User: The target is the EfeO-type cupredoxin-like domain-containing protein from Archangium.

Target sequence: MKTLLMGALTALTLAAAPAQKSGVRTVEITVTSKGFEPANVTVKAGHTVRLVITRKTAKTCATEIILDDLGINQPLPLDTPVTLEFTPSESGTLRYACAMDHIGGIVTIQ

Starting minibinder: SRYRVEVEAVPYEDAPPQKIESPRVEFLDDKPKKGRRRVRLLVRLEGSDGDPVEERLNLLVGEPLVITVPQDGKVLLLRVTLVEEN

Predicted complex (target, then binder):
């Protein structure tokens, strides 16, 4: 496979100024001994979703969060908030789980 | 078709502004799957005091993704956008 790679230099640009109001939906998720809390989150398509995930326990398989649909394997250091932000354009579901797929949750996009 | 990848540092609460230098991007698989076209990327950032930070992403064209990456003892938020040019 031939890949045409066009790297872009760093640019800080946030010109997308939508109609405003609730432009970003921030959802805090905590990893506890019971798993991801909350385990199910509902958001609207077309709105930016910011997940802020903090692991509060060392006794869990969720030392990382996996969102296969986004290709993400994100470490979750203890007591350290980790941010994932995306803007889904279509309704559907987005699953997340620990690396062993023993605990997880769903983001429902309406 | 050609793809252009935009990688930028984004502000987060209480963090100072950060800049990244020349991130390297490799396309891993550009064959479309059923439905929307997803493209696998490897995004690599050079670390000043350790191994490079590499992130593998599955992006839909035109849908930005923000992830948290460690860099130099701090955390950095990256927004990655895949844009199709033709």
């Amino acid at each position: 496979m031939k890949t045409l790679l066009m790297g872009a230099l760093t640019a800080l640009t946030l010109a997308a100024a939508p109609a405003q109001k609730s432009g970003v939906r921030t959802v805090e998720i905590t990893v506890t001994s019971k798993g991801f809390e909350p385990a199910n989150v509902t958001v609207k398509a077309g709105h930016t979703v910011r997940l802020v995930i903090t692991r509060k326990t060392a006794k869990t398989c969720a030392t990382e969060i996996i969102l296969d649909d986004l290709g993400i394997n994100q470490p979750l250091p203890l007591d350290t908030p980790v941010t994932l932000e995306f803007t889904p354009s279509e309704s559907g579901t987005l699953r997340y789980a620990c690396a062993m797929d023993h605990i997880g949750g769903i983001v429902t996009i309406q | 078709s050609r793809y252009r990848v935009e990688v930028e540092a984004v502000p987060y609460e209480d963090a100072p502004p950060q800049k990244i230098e020349s991130p390297r991007v490799e396309f891993l698989d550009d064959k479309p799957k059923k439905g929307r076209r997803r493209v696998r990327l490897l995004v690599r950032l050079e670390g000043s005091d350790g191994d490079p930070v590499e992130e593998r992403l599955n992006l839909l064209v035109g849908e930005p993704l923000v992830i948290t990456v460690p860099q130099d003892g701090k955390v950095l938020l990256l927004r990655v956008t895949l844009v199709e040019e033709n």

Reply: All structures and outcomes here are computed predictions, untested by experiment.

User: What happens with binder substitutions D to L at position 29 and D to E at position 30?

Reply: The pair is predicted to be neutral, so the starting design remains the incumbent. Neither aspartate, both on strand 2, has a steady target contact, and the variant cannot be placed reliably on the target.

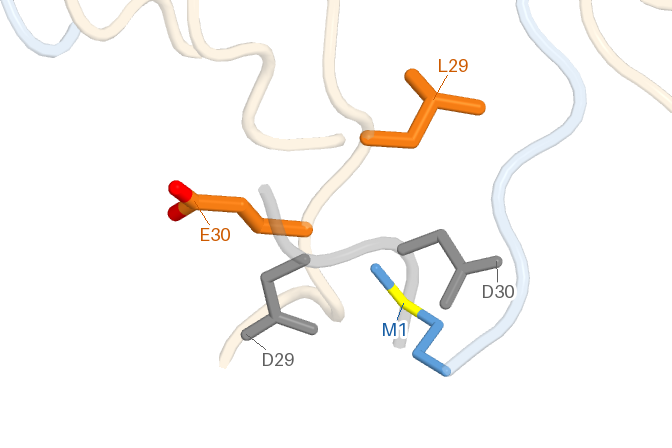
D to L at 29 and D to E at 30, overlaid on the earlier pose, with old side chains gray, new ones orange and target M1 blue. The close-ups each come from a single predicted structure, whose polar contacts are dashed; the description keeps to bonds found in a majority of the models.

User: And R to M at position 2 with V to N at position 66?

Reply: This variant ranks lower. Binder R2 has no steady contact, but V66, on strand 5, rests against target E85 and shares backbone hydrogen bonding with it. Asparagine may suit that strand less well, though the new pose is uncertain and the substitutions come together.

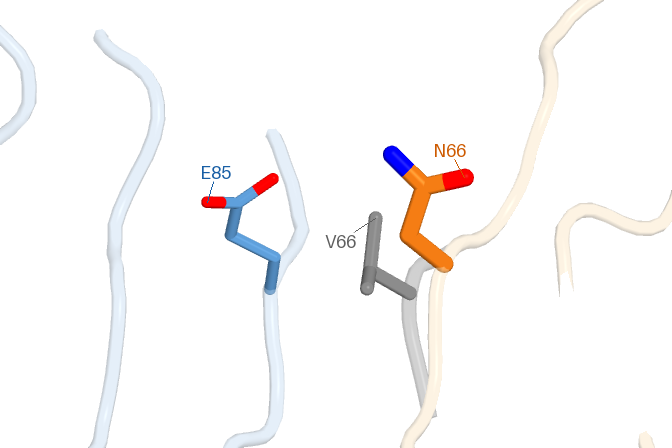
V to N at 66, with target E85.

User: What about E to Q at position 63 and V to T at position 66?

Reply: That is a predicted loss. In the incumbent, loop residue E63 hydrogen-bonds to target S89. Glutamine removes its charge, while threonine keeps valine's branching but adds polarity. Either could matter, and there is no dependable pose to consult.

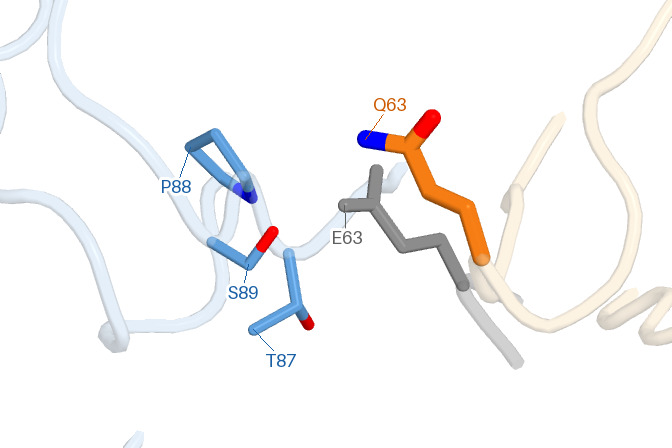
E to Q at 63, overlaid on the earlier pose, with target T87, P88 and S89.

User: How does P to F at position 70 fare?

Reply: It is predicted to bind far better and becomes the incumbent. The proline on strand 5 has no lasting contact, whereas phenylalanine lies against target P77, T80 and V82. The pose shifts, and binder T68 also meets target V82. The ring probably covers a largely nonpolar patch that proline leaves exposed.

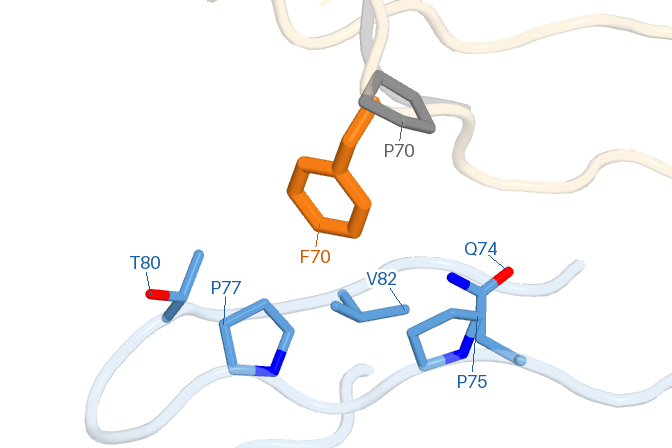
P to F at 70, with target Q74, P75, P77, T80 and V82.

User: What of E to S at position 63, T to Y at position 68 and F to I at position 70?

Reply: Together they give a large predicted loss. All three alter contacting residues: binder E63 bonds to target S89, F70 covers the patch, and binder T68 hydrogen-bonds to target Q74 and T83. Tyrosine may crowd the strand and isoleucine may lack reach, but no reliable pose shows this.

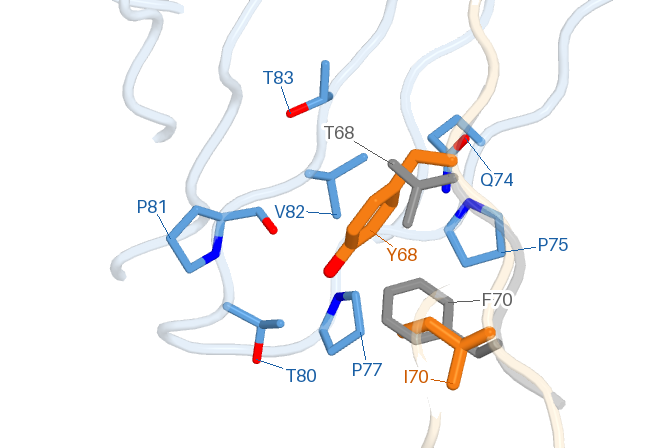
T to Y at 68 and F to I at 70, overlaid on the earlier pose, with target Q74, P75, P77, T80, P81, V82 and T83.

User: And V to R at position 66 alone?

Reply: It is expected to reduce affinity sharply. Arginine might seem a natural partner for target E85, yet valine's close contact gives way to an uncertain pose. With the asparagine and threonine variants, this suggests that a compact nonpolar side chain best supports the backbone pairing.

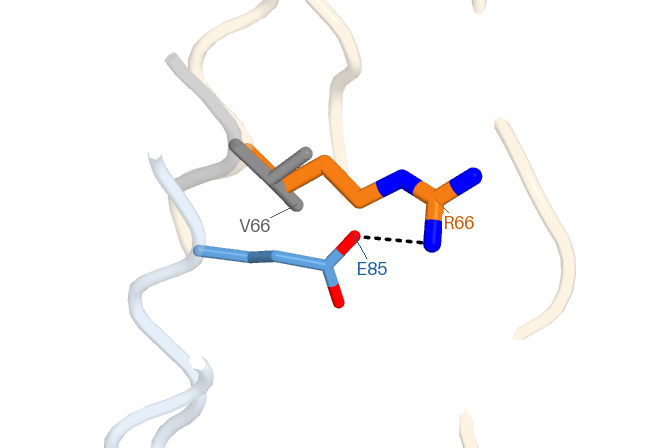
V to R at 66, with target E85.

User: What about E to R at position 13, N to D at position 58 and P to D at position 64?

Reply: The variant ranks far lower. Binder N58, on strand 4, hydrogen-bonds to the backbone of target D68 and L70, while aspartate only grazes target G71. Repulsion from target D68 and D69 is plausible, though not isolated. In the binder's loops, R13 gains contact with target P81, and position 64 stays marginal. The shifted pose also loses bonds to target S89 and binder I67's contact with target I72.

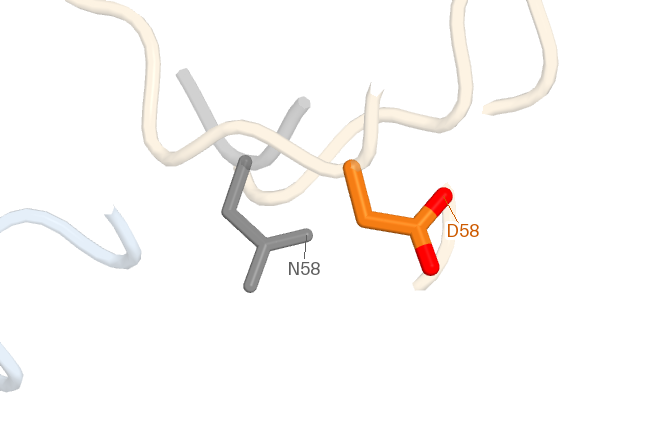
N to D at 58, with the old binder overlaid on the new pose.

User: And R to V at position 56, L to Y at position 65 and V to N at position 66?

Reply: This is predicted to be strongly deleterious. Binder R56 only skims the target, but L65 nestles against target L70, I72 and F86. A larger, more polar tyrosine may fit poorly there, and the binder again gives up V66. The pose is too uncertain to separate these effects.

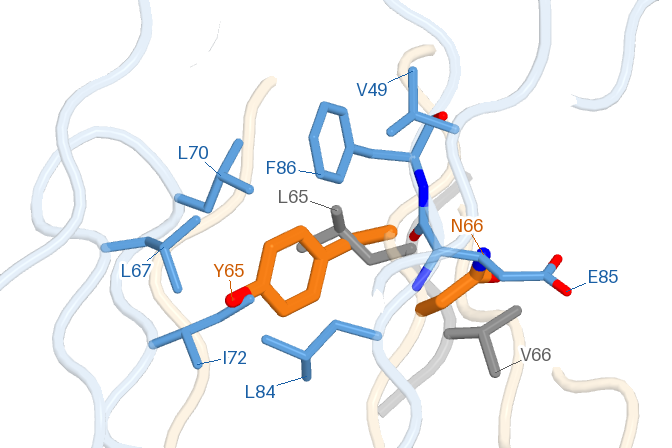
L to Y at 65 and V to N at 66, overlaid on the earlier pose, with target V49, L67, L70, I72, L84, E85 and F86.

User: What does R to E at position 24 do?

Reply: The variant is predicted to bind worse. The pose shifts, but neither residue at this strand 2 position steadily touches the target, so contacts do not explain the result.

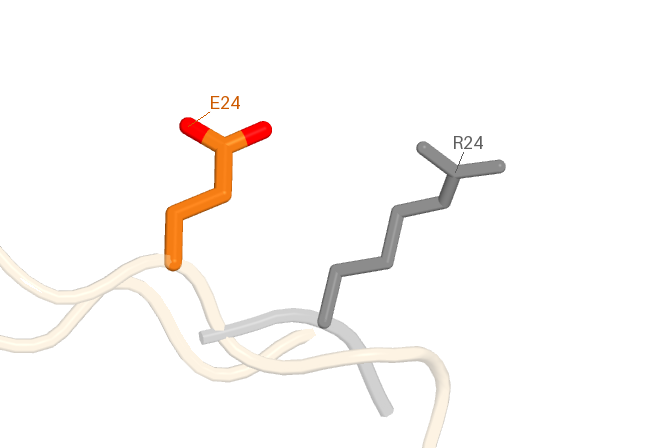
R to E at 24, with the old binder overlaid on the new pose.

User: How about E to Q at position 63, I to W at position 67 and F to P at position 70?

Reply: A large predicted loss follows. In the incumbent, E63 bonds to target S89 and I67 sits against target I72 and L84; the variant has no trustworthy pose. Restoring proline undoes the earlier large gain, making it the likeliest cause, although the others may contribute.

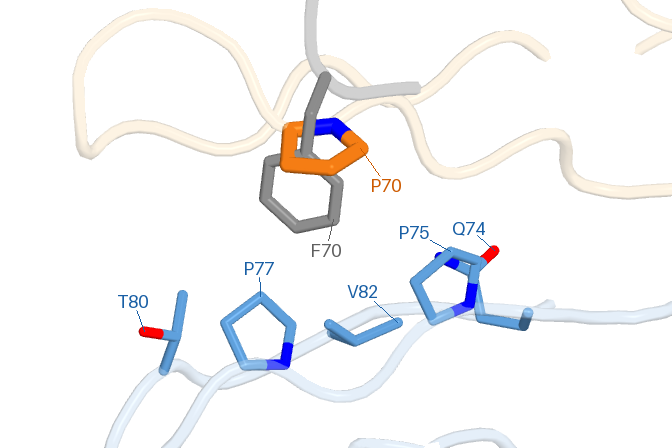
F to P at 70, overlaid on the earlier pose, with target Q74, P75, P77, T80 and V82.

User: And F to V at position 70?

Reply: It ranks lower. Valine keeps none of the ring's steady contacts with target P77, T80 and V82. As the pose shifts, binder Y12 gains a bond to target P81's backbone, but binder N58 loses its bond to target D68 and its packing against L70. Position 70 apparently needs size as well as nonpolar character.

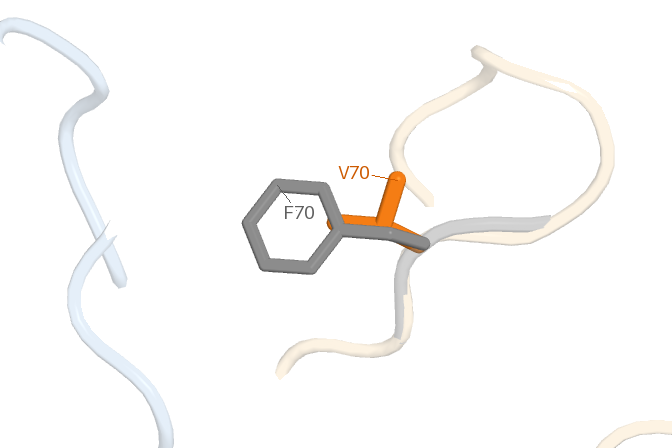
F to V at 70, with the old binder overlaid on the new pose.

User: What about E to Q at position 55 with I to W at position 67?

Reply: The pair is expected to enhance affinity and joins F70 in the incumbent. On strand 4, binder E55 only brushes target N73, whereas glutamine hydrogen-bonds to it and to target G71's backbone. Unlike glutamate, an amide can donate to a backbone carbonyl. Binder W67 touches target I72 and L84 more lightly than isoleucine does, while binder L57 gains contact with I72. The new bonds suggest glutamine helps, but neither substitution is tested alone.

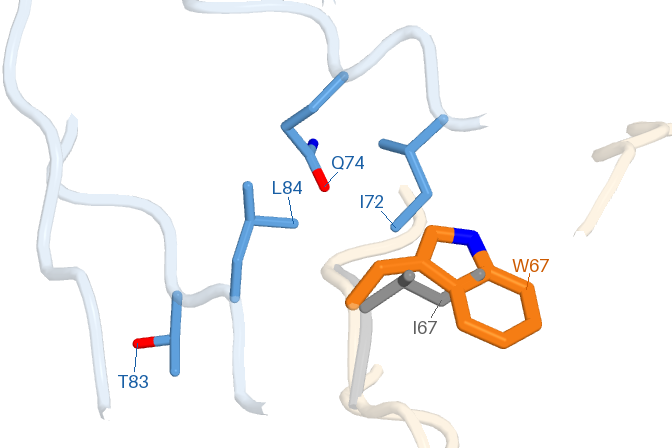
I to W at 67, with target I72, Q74, T83 and L84.

User: And D to N at position 14, F to I at position 27 and L to V at position 78?

Reply: This is a predicted gain, and all three pass into the incumbent. These positions, in a loop and strands 2 and 6, have no steady target contact before or after. The pose shifts, but the contacts offer no explanation.

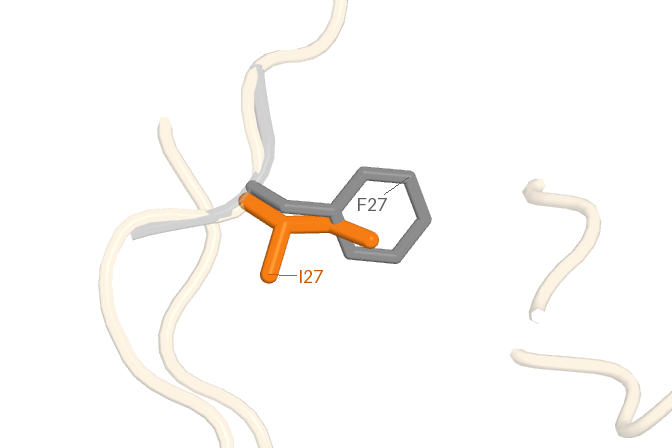
F to I at 27, with the old binder overlaid on the new pose.

User: What does E to Q at position 63 do by itself?

Reply: It is predicted to be neutral and is not kept. The hydrogen bond to target S89 gives way to a glancing contact with T87, so that bond seems dispensable. This points toward threonine at binder position 66 in the earlier paired loss, although the background differs.

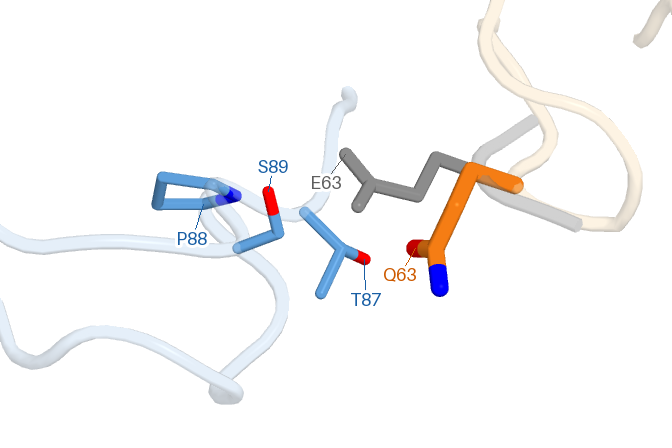
E to Q at 63, with target T87, P88 and S89.

User: How about L to V at position 60?

Reply: It ranks about level, leaving the incumbent in place. Neither loop residue steadily contacts the target. Elsewhere, binder L65 replaces W67 against target I72, and binder R36 loses its bond to target S89.

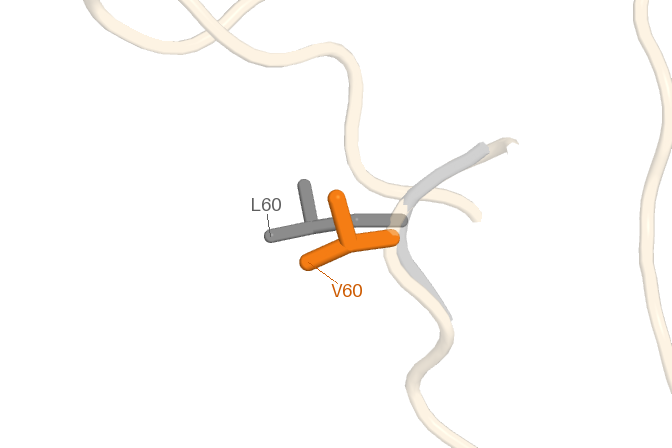
L to V at 60, with the old binder overlaid on the new pose.

User: And S to A at position 48?

Reply: Predicted binding is essentially unchanged, so serine stays. This loop position has no steady target contact with or without the hydroxyl.

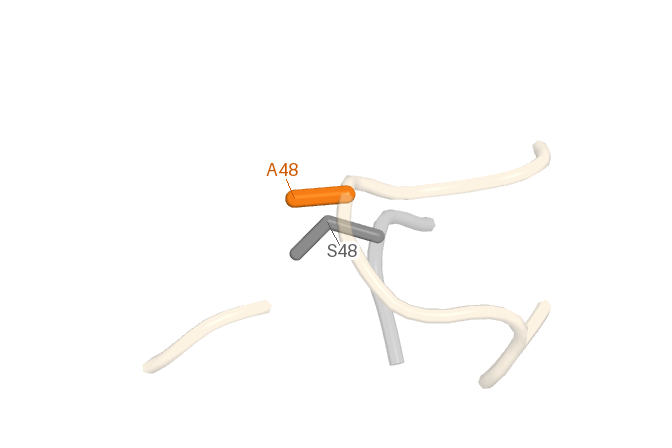
S to A at 48.

User: Which design ranks highest overall?

Reply: The incumbent carrying N14, I27, Q55, W67, F70 and V78 does. It ranks far higher than the start, and its interface is confidently predicted.

Final sequence: SRYRVEVEAVPYENAPPQKIESPRVEILDDKPKKGRRRVRLLVRLEGSDGDPVEQRLNLLVGEPLVWTVFQDGKVLLVRVTLVEEN

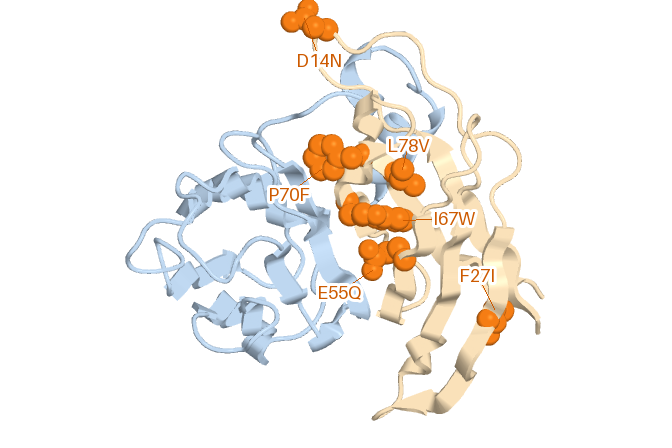
The final complex, with the target pale blue, the binder pale orange and side chains that differ from the start as orange spheres.

User: What does this target want from a binder?

Reply: The predictions favor a strand whose V66 and T68 pair with the backbone of target E85 and T83, followed by a large aromatic residue at binder position 70 covering target P77, T80 and V82. That phenylalanine is the clearest single gain.

On strand 4, they favor neutral amides: binder Q55 bonding to target G71 and N73, and binder N58 to the backbone of target D68 through L70. Both preferences come from combined substitutions. Nonpolar binder residues L57 and W67 cover target I72, while the bonds from binder R36 and E63 to target S89 appear less important.

The predictions argue against shrinking binder F70, putting polar or charged residues at 66, or reversing the charge at 24. More tentatively, they disfavor aspartate at 58 and tyrosine at 65 or 68.